Engineer: The target is regulatory protein RecX from unclassified Acidobacteriota: MNEIYGHALKLLSARDYTVAKLREKLEAKFGRVPDEVLDRLIRKRFLDDRRFAENYVDKRKNRGAVALREELLARGVEADLAGEILAGSGWPSLPDAVKAKMNDWNLRAPLQSRDAGRLFRALLRLGYDEDAIREEIERLEQ

The starting nanobody, numbered sequentially along its chain, is: EVQLVESGGGVVQPGGSLRLSCVASRIFSSGNLMAWYRQTPGNQRDWLATIIGRSLTFYADSVKGRFTVSRDNAKNTVYLQMNSLRPEDTALYYCRDSGGQYWGQGTLVTVSS

The predicted pose of the binder on its target:
Amino acid sequence: MNEIYGHALKLLSARDYTVAKLREKLEAKFGRVPDEVLDRLIRKRFLDDRRFAENYVDKRKNRGAVALREELLARGVEADLAGEILAGSGWPSLPDAVKAKMNDWNLRAPLQSRDAGRLFRALLRLGYDEDAIREEIERLEQ
Amino acid sequence: EVQLVESGGGVVQPGGSLRLSCVASRIFSSGNLMAWYRQTPGNQRDWLATIIGRSLTFYADSVKGRFTVSRDNAKNTVYLQMNSLRPEDTALYYCRDSGGQYWGQGTLVTVSS
Repeated sequence: MNEIYGHALKLLSARDYTVAKLREKLEAKFGRVPDEVLDRLIRKRFLDDRRFAENYVDKRKNRGAVALREELLARGVEADLAGEILAGSGWPSLPDAVKAKMNDWNLRAPLQSRDAGRLFRALLRLGYDEDAIREEIERLEQ
Repeated sequence: EVQLVESGGGVVQPGGSLRLSCVASRIFSSGNLMAWYRQTPGNQRDWLATIIGRSLTFYADSVKGRFTVSRDNAKNTVYLQMNSLRPEDTALYYCRDSGGQYWGQGTLVTVSS
């Protein structure tokens, strides 16, 4: 329907969507959405789940791969695609992640015990190895 | 400068099993994610499985239930246990470290009757 297609273009001008999420949004407003509307948007490259997932991850690497996988799935990215995109993304090394956290939190070596503990827990949540984190933080306390 | 060495490939019959290993020159703590891929001639590498930290794992649908990724940090090694192998699993298998852009040389798995 031209009305539904026009509204989809308006939504897409404001932000990107996955196919699944745009369908949900259009169905909430119009009820049934013909597949041809979404197919046309895909052919014109207005919808592209790979592009969505790549851009989403690229902007949010500080959240870590575990959290981002859940976010991608919730936004309608298919599980295999989410796994592929996350595996192919460059994730910071432990020294780089430490440096980024210290900058974000305005911390300098030598670290106080409270800040070392906070940093340890944050890096563990991101999935870095516990022994490696401890080793890195001990270096920073001296 | 992580160097990755895959091993454990070989020739097996359909329904067979193999265990692949990926040994790193330094502890995987330089990155928080290790992944396995495979490649057939003329095609791009396909993502198969990911391990984050010690035990959080994700699998491509094509291998879920048949392949298991695991990790032994004391040995700087990630494993891919492959069960119920099929001819379409024939490929060169690679591991990848999330902290860098390095690929190993791969290990060949051939599944043939």

Analyst: All structures and outcomes here are computed, and none is confirmed by experiment.

Engineer: Binder I52 rests against target A65 and V66, and binder F58 against target R69. Would I52L/F58L, both in CDR2, hurt binding?

Analyst: Yes, it's predicted to hurt badly. L58 still meets R69, but L52 only grazes target A65, L126 and G127. Hydrophobic character alone seems insufficient, and shape may matter too.

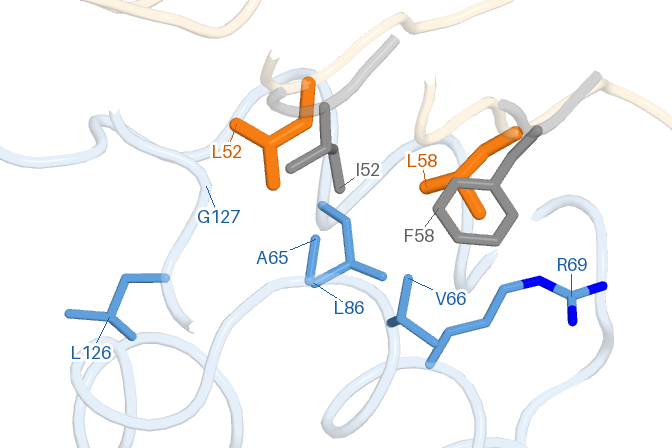
I52L/F58L near target A65, V66 and R69, with old side chains gray, new ones orange and target residues blue. Here and below, any dashes link polar atoms that lie close in one sampled model; the description keeps to bonds found in a majority of the models.

Engineer: Binder N32 lies against target Y128, while binder R54 skims target D129 to D131. Would N32S/R54M be worth keeping?

Analyst: No, predicted binding declines sharply. The mutant has no reliable pose, so contacts can't tell us why.

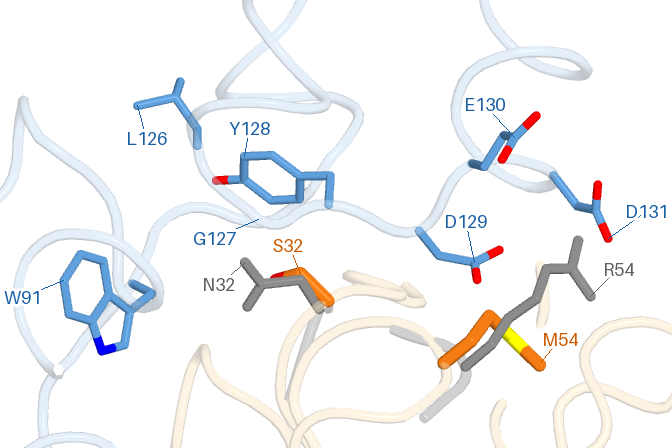
N32S/R54M near target Y128, D129 and E130.

Engineer: Binder G31 brushes target P92 and Y128, and binder F58 meets target R69. Does G31S/F58Y undermine the baseline?

Analyst: No, it's predicted to build on it, and becomes the baseline. In a shifted pose, S31 hydrogen-bonds to the target backbone at A65 and L126. Y58 hydrogen-bonds to R69 and contacts target A79, D80 and G83. Either new hydroxyl could be helping.

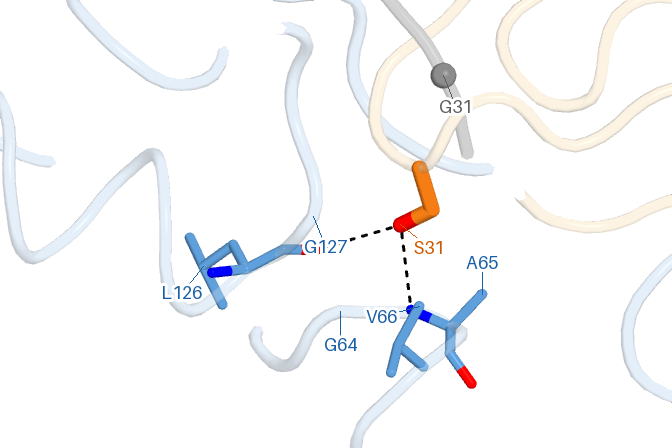
G31S near target A65 and L126, with the old binder overlaid on the new pose.

Engineer: Binder Y59 makes a backbone hydrogen bond to target D80, and binder G99, in CDR3, grazes target W91. Could Y59F/G99K boost affinity?

Analyst: No, a large drop is predicted. K99 forms a salt bridge with target D96, but the pose moves and the D80 bond disappears. The new charge pair apparently can't offset the rearrangement.

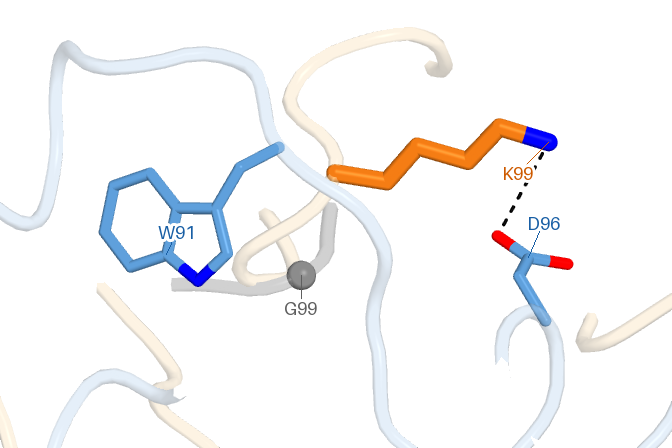
G99K near target W91 and D96.

Engineer: Binder I52 now skims target V66, R69 and L86, while binder Y58 bonds to R69. How would you classify I52Q/Y58G?

Analyst: Predicted binding is greatly decreased, with no dependable pose. Removing the ring probably sacrifices important packing, though glutamine may contribute to the loss.

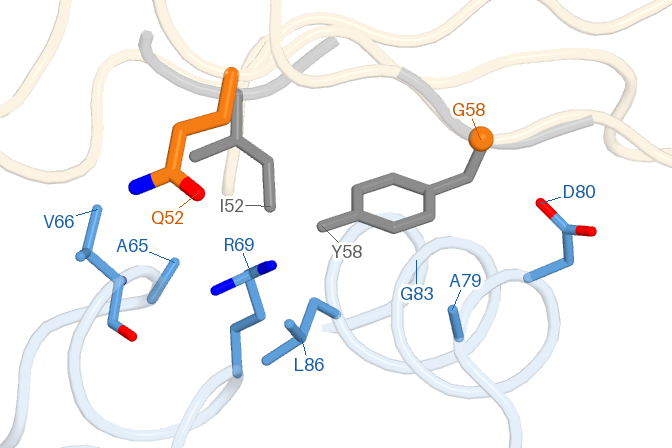
I52Q/Y58G overlaid on the earlier pose, near target V66, R69 and D80.

Engineer: Binder S31 bonds to target A65 and L126, and binder N32 brushes target G127 and D129. Would S31E/N32K hurt binding?

Analyst: Yes, it's predicted to hurt severely, and no clear pose emerges. Two long, charged side chains may fit poorly so close to the target's backbone.

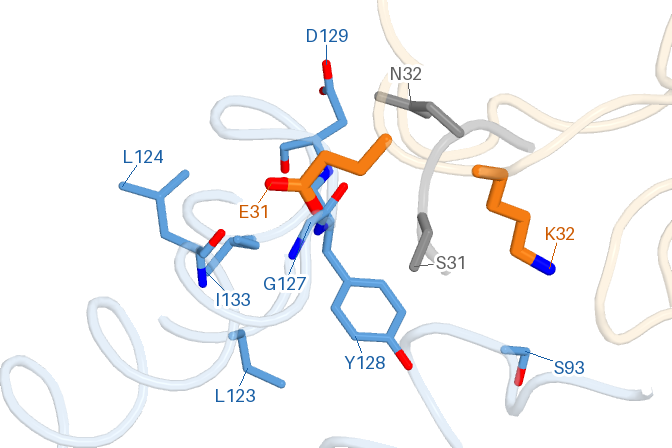
S31E/N32K overlaid on the earlier pose, near target G127, Y128 and D129.

Engineer: Binder L56 and Y58 both engage target R69. Would L56P/Y58W be worth adopting?

Analyst: Yes, predicted binding improves, making this the baseline. The pose shifts, with P56 against target V66 and W58 across target A65, V66, R69 and L86. Binder S30 and N32 gain hydrogen bonds to the target backbone at L94 and L126, respectively. The broad indole plausibly suits this largely nonpolar patch, though its effect can't be separated from proline's.

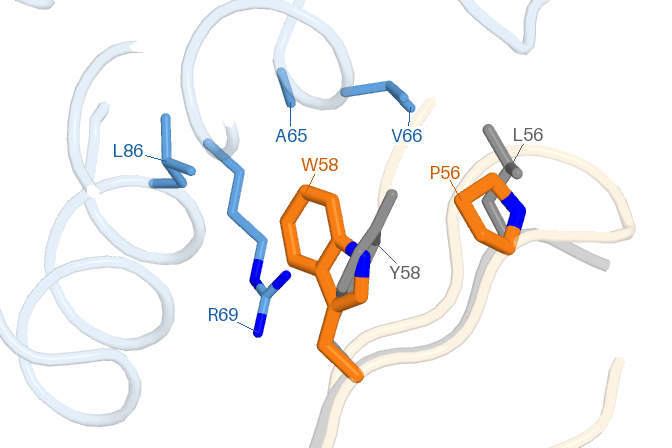
L56P/Y58W near target V66, R69 and L86, with the old binder overlaid on the new pose.

Engineer: Binder I52 contacts target V66, and binder S98 lies against target W91, pairing backbone to backbone. Does I52W/S98E undermine the baseline?

Analyst: Yes, heavily, by prediction. W52 reaches target A65, W91, L126 and G127, but E98 loses the pairing with W91. That loss may outweigh the added packing.

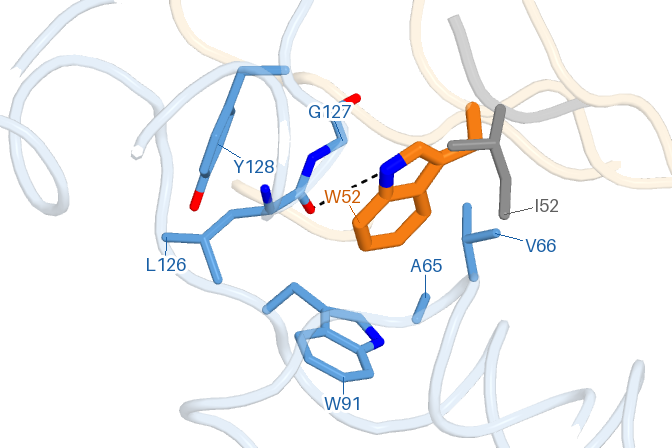
I52W near target A65, W91 and L126.

Engineer: Binder P56 sits against target V66, and binder G99 grazes target G90 and W91. Could P56V/G99K boost affinity?

Analyst: Yes, a gain is predicted, and this becomes the baseline. Both new residues make only faint contact, which doesn't explain it. The benefit may be indirect, since binder R54 gains a salt bridge with target E130. G99K also appeared in a much weaker mutant, so context evidently matters.

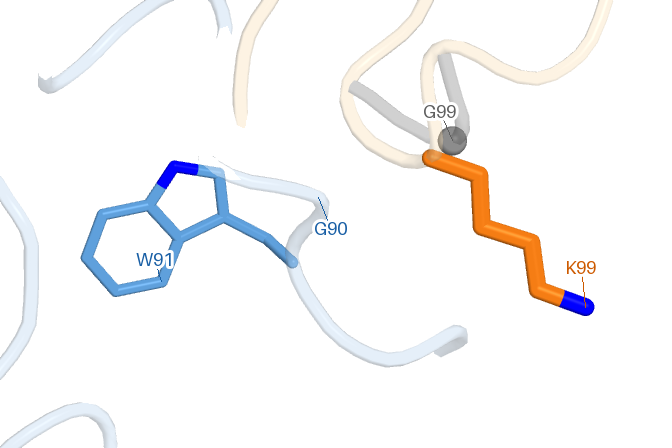
G99K near target G90 and W91.

Engineer: Binder N32 nestles against target W91, G127 and Y128 and bonds to L126's backbone. Binder I52 meets target V66. How would you classify N32D/I52L?

Analyst: Predicted binding is decreased. D32 holds no consistent contact, L52 touches only lightly, and binder S30 loses its bond to target L94. Aspartate lacks asparagine's hydrogen-bond donor, which may loosen CDR1.

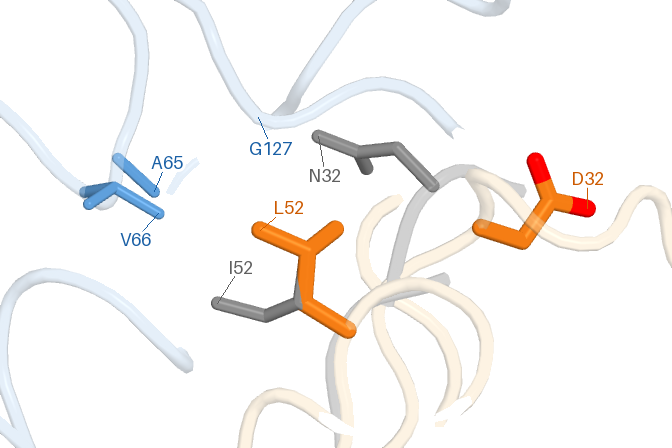
N32D/I52L near target A65, V66 and G127, with the old binder overlaid on the new pose.

Engineer: Binder F28 has no lasting target contact, and binder G53 skims target G127. Would F28N/G53Q hurt binding?

Analyst: Yes, it's predicted to hurt greatly. N28 stays unengaged and Q53 bonds to target Y128's backbone, but binder S30 loses its L94 bond, and binder L33 and I52 lose packing on target W91 and V66. The added side chain may displace its neighbors, or F28 may support the loop.

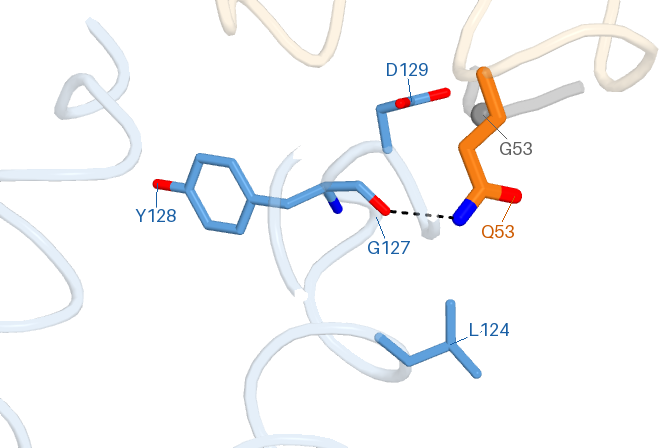
G53Q near target G127 and Y128.

Engineer: Binder S31 brushes target G127 and Y128, where binder N32 fits snugly. Would S31F/N32D be worth keeping?

Analyst: No, computed binding declines steeply. F31 finds no stable partner, D32 only grazes target S93, and the links to target L94 and E130 break. Both N32D mutants suggest the amide matters, though neither isolates it.

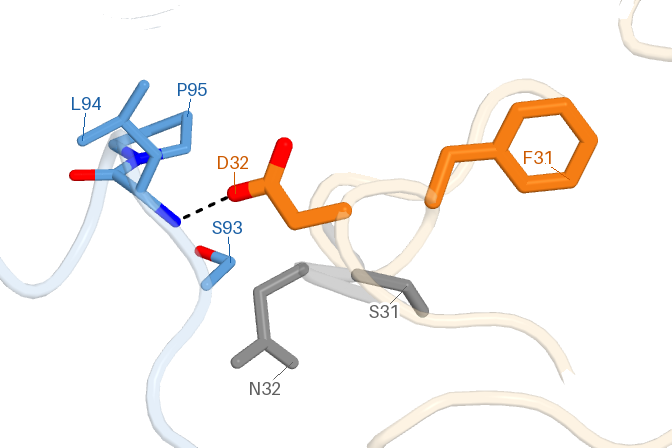
S31F/N32D near target S93, L94 and P95, with the old binder overlaid on the new pose.

Engineer: Binder S30 touches target S93 and pairs backbones with L94. Binder W58 covers target A65, V66, R69 and L86. Does S30V/W58M undermine the baseline?

Analyst: Yes, a large loss is predicted. V30 gives up the pairing, and M58 retains only R69 and L86. Methionine probably covers too little surface, while valine's branching near the backbone may disturb the loop.

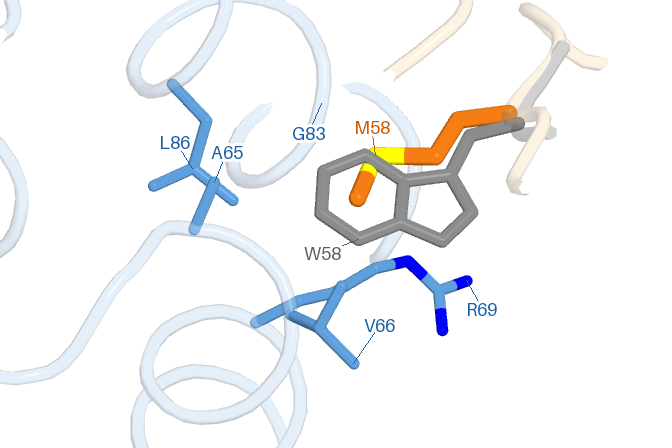
W58M near target A65, V66, R69 and L86.

Engineer: Binder A35 just reaches target A87, and binder I52 rests on target V66. Could A35R/I52F boost affinity?

Analyst: No, it's expected to fall sharply, with no trustworthy pose. A long, charged arginine may crowd the interface, but there are no contacts to confirm that.

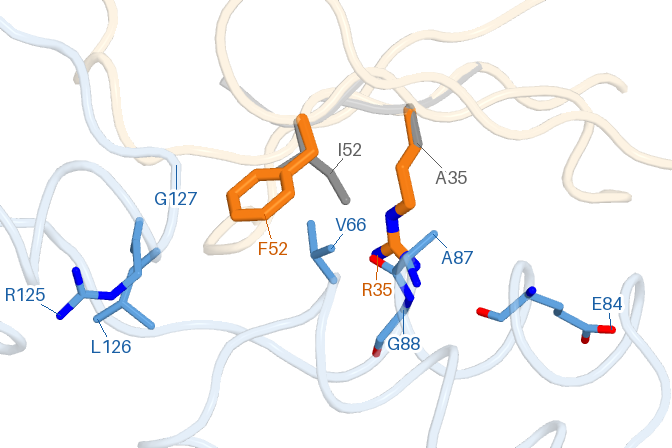
A35R/I52F overlaid on the earlier pose, near target V66 and A87.

Engineer: Binder N32 bonds to target L126, and binder T50 skims target A87. How would you classify N32S/T50W?

Analyst: Modelled binding is greatly decreased. W50 meets target A65 and A87 and bonds to G83's backbone, but the pose shifts, S32 disengages and the bond to target L94 goes. Serine may be too short, or tryptophan too bulky.

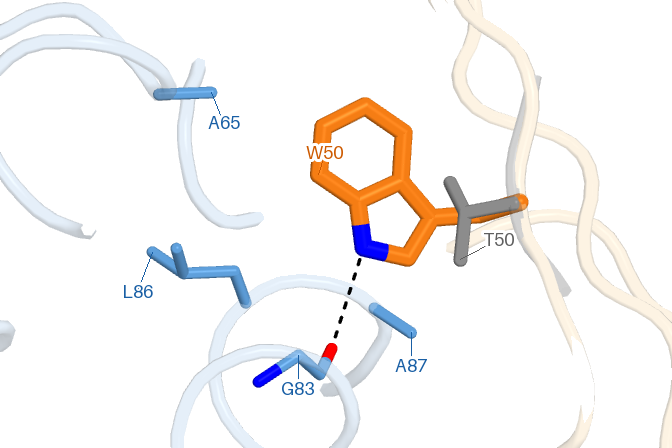
T50W near target A65, G83 and A87, with the old binder overlaid on the new pose.

Engineer: Binder S30 pairs with target L94, and binder I52 contacts target V66. Would S30Y/I52W hurt binding?

Analyst: No, little effect is predicted, so the baseline stands. Y30 keeps the pairing and adds target P95, A132 and a hydrogen bond to E136. W52 spreads over target G64, A65, W91, L126 and G127. Losses may cancel those gains, including the salt bridge to target E130 and binder W58's packing on target L86.

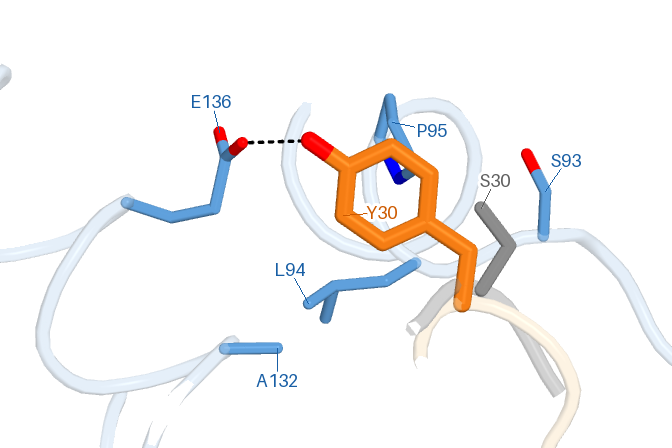
S30Y near target L94, P95, A132 and E136.

Engineer: Which design comes out best overall?

Analyst: The one carrying G31S/L56V/F58W/G99K. It has a confidently modelled interface and is predicted to bind far better than the start: EVQLVESGGGVVQPGGSLRLSCVASRIFSSSNLMAWYRQTPGNQRDWLATIIGRSVTWYADSVKGRFTVSRDNAKNTVYLQMNSLRPEDTALYYCRDSKGQYWGQGTLVTVSS

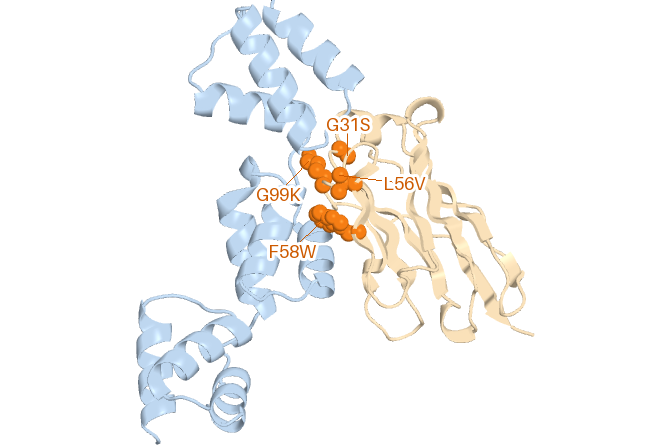
The final complex, with the target pale blue, the binder pale orange and side chains that differ from the start as orange spheres.

Engineer: What does this target want from a binder?

Analyst: Substitutions came in pairs, so individual preferences are inferences. The predictions favor a broad aromatic at binder 58, covering target A65, V66, R69 and L86, and a neutral amide at binder 32, bonding to target L126's backbone. They also favor backbone pairing from binder 30 and 98 to target L94 and W91. Serine serves at both, and tyrosine preserves it at 30.

In support, binder I52 and L33 offer hydrophobic packing to target V66 and W91, binder R54 offers a positive charge to target E130, and binder N73 hydrogen-bonds to target D129. Framework W47 and D61 hold the target helix around D80.

The predictions disfavor mutants with aspartate, serine or lysine at binder 32, or without a ring at 58. No mutant replacing I52 comes out ahead, and extra bulk is best avoided when its new contacts cost existing backbone bonds.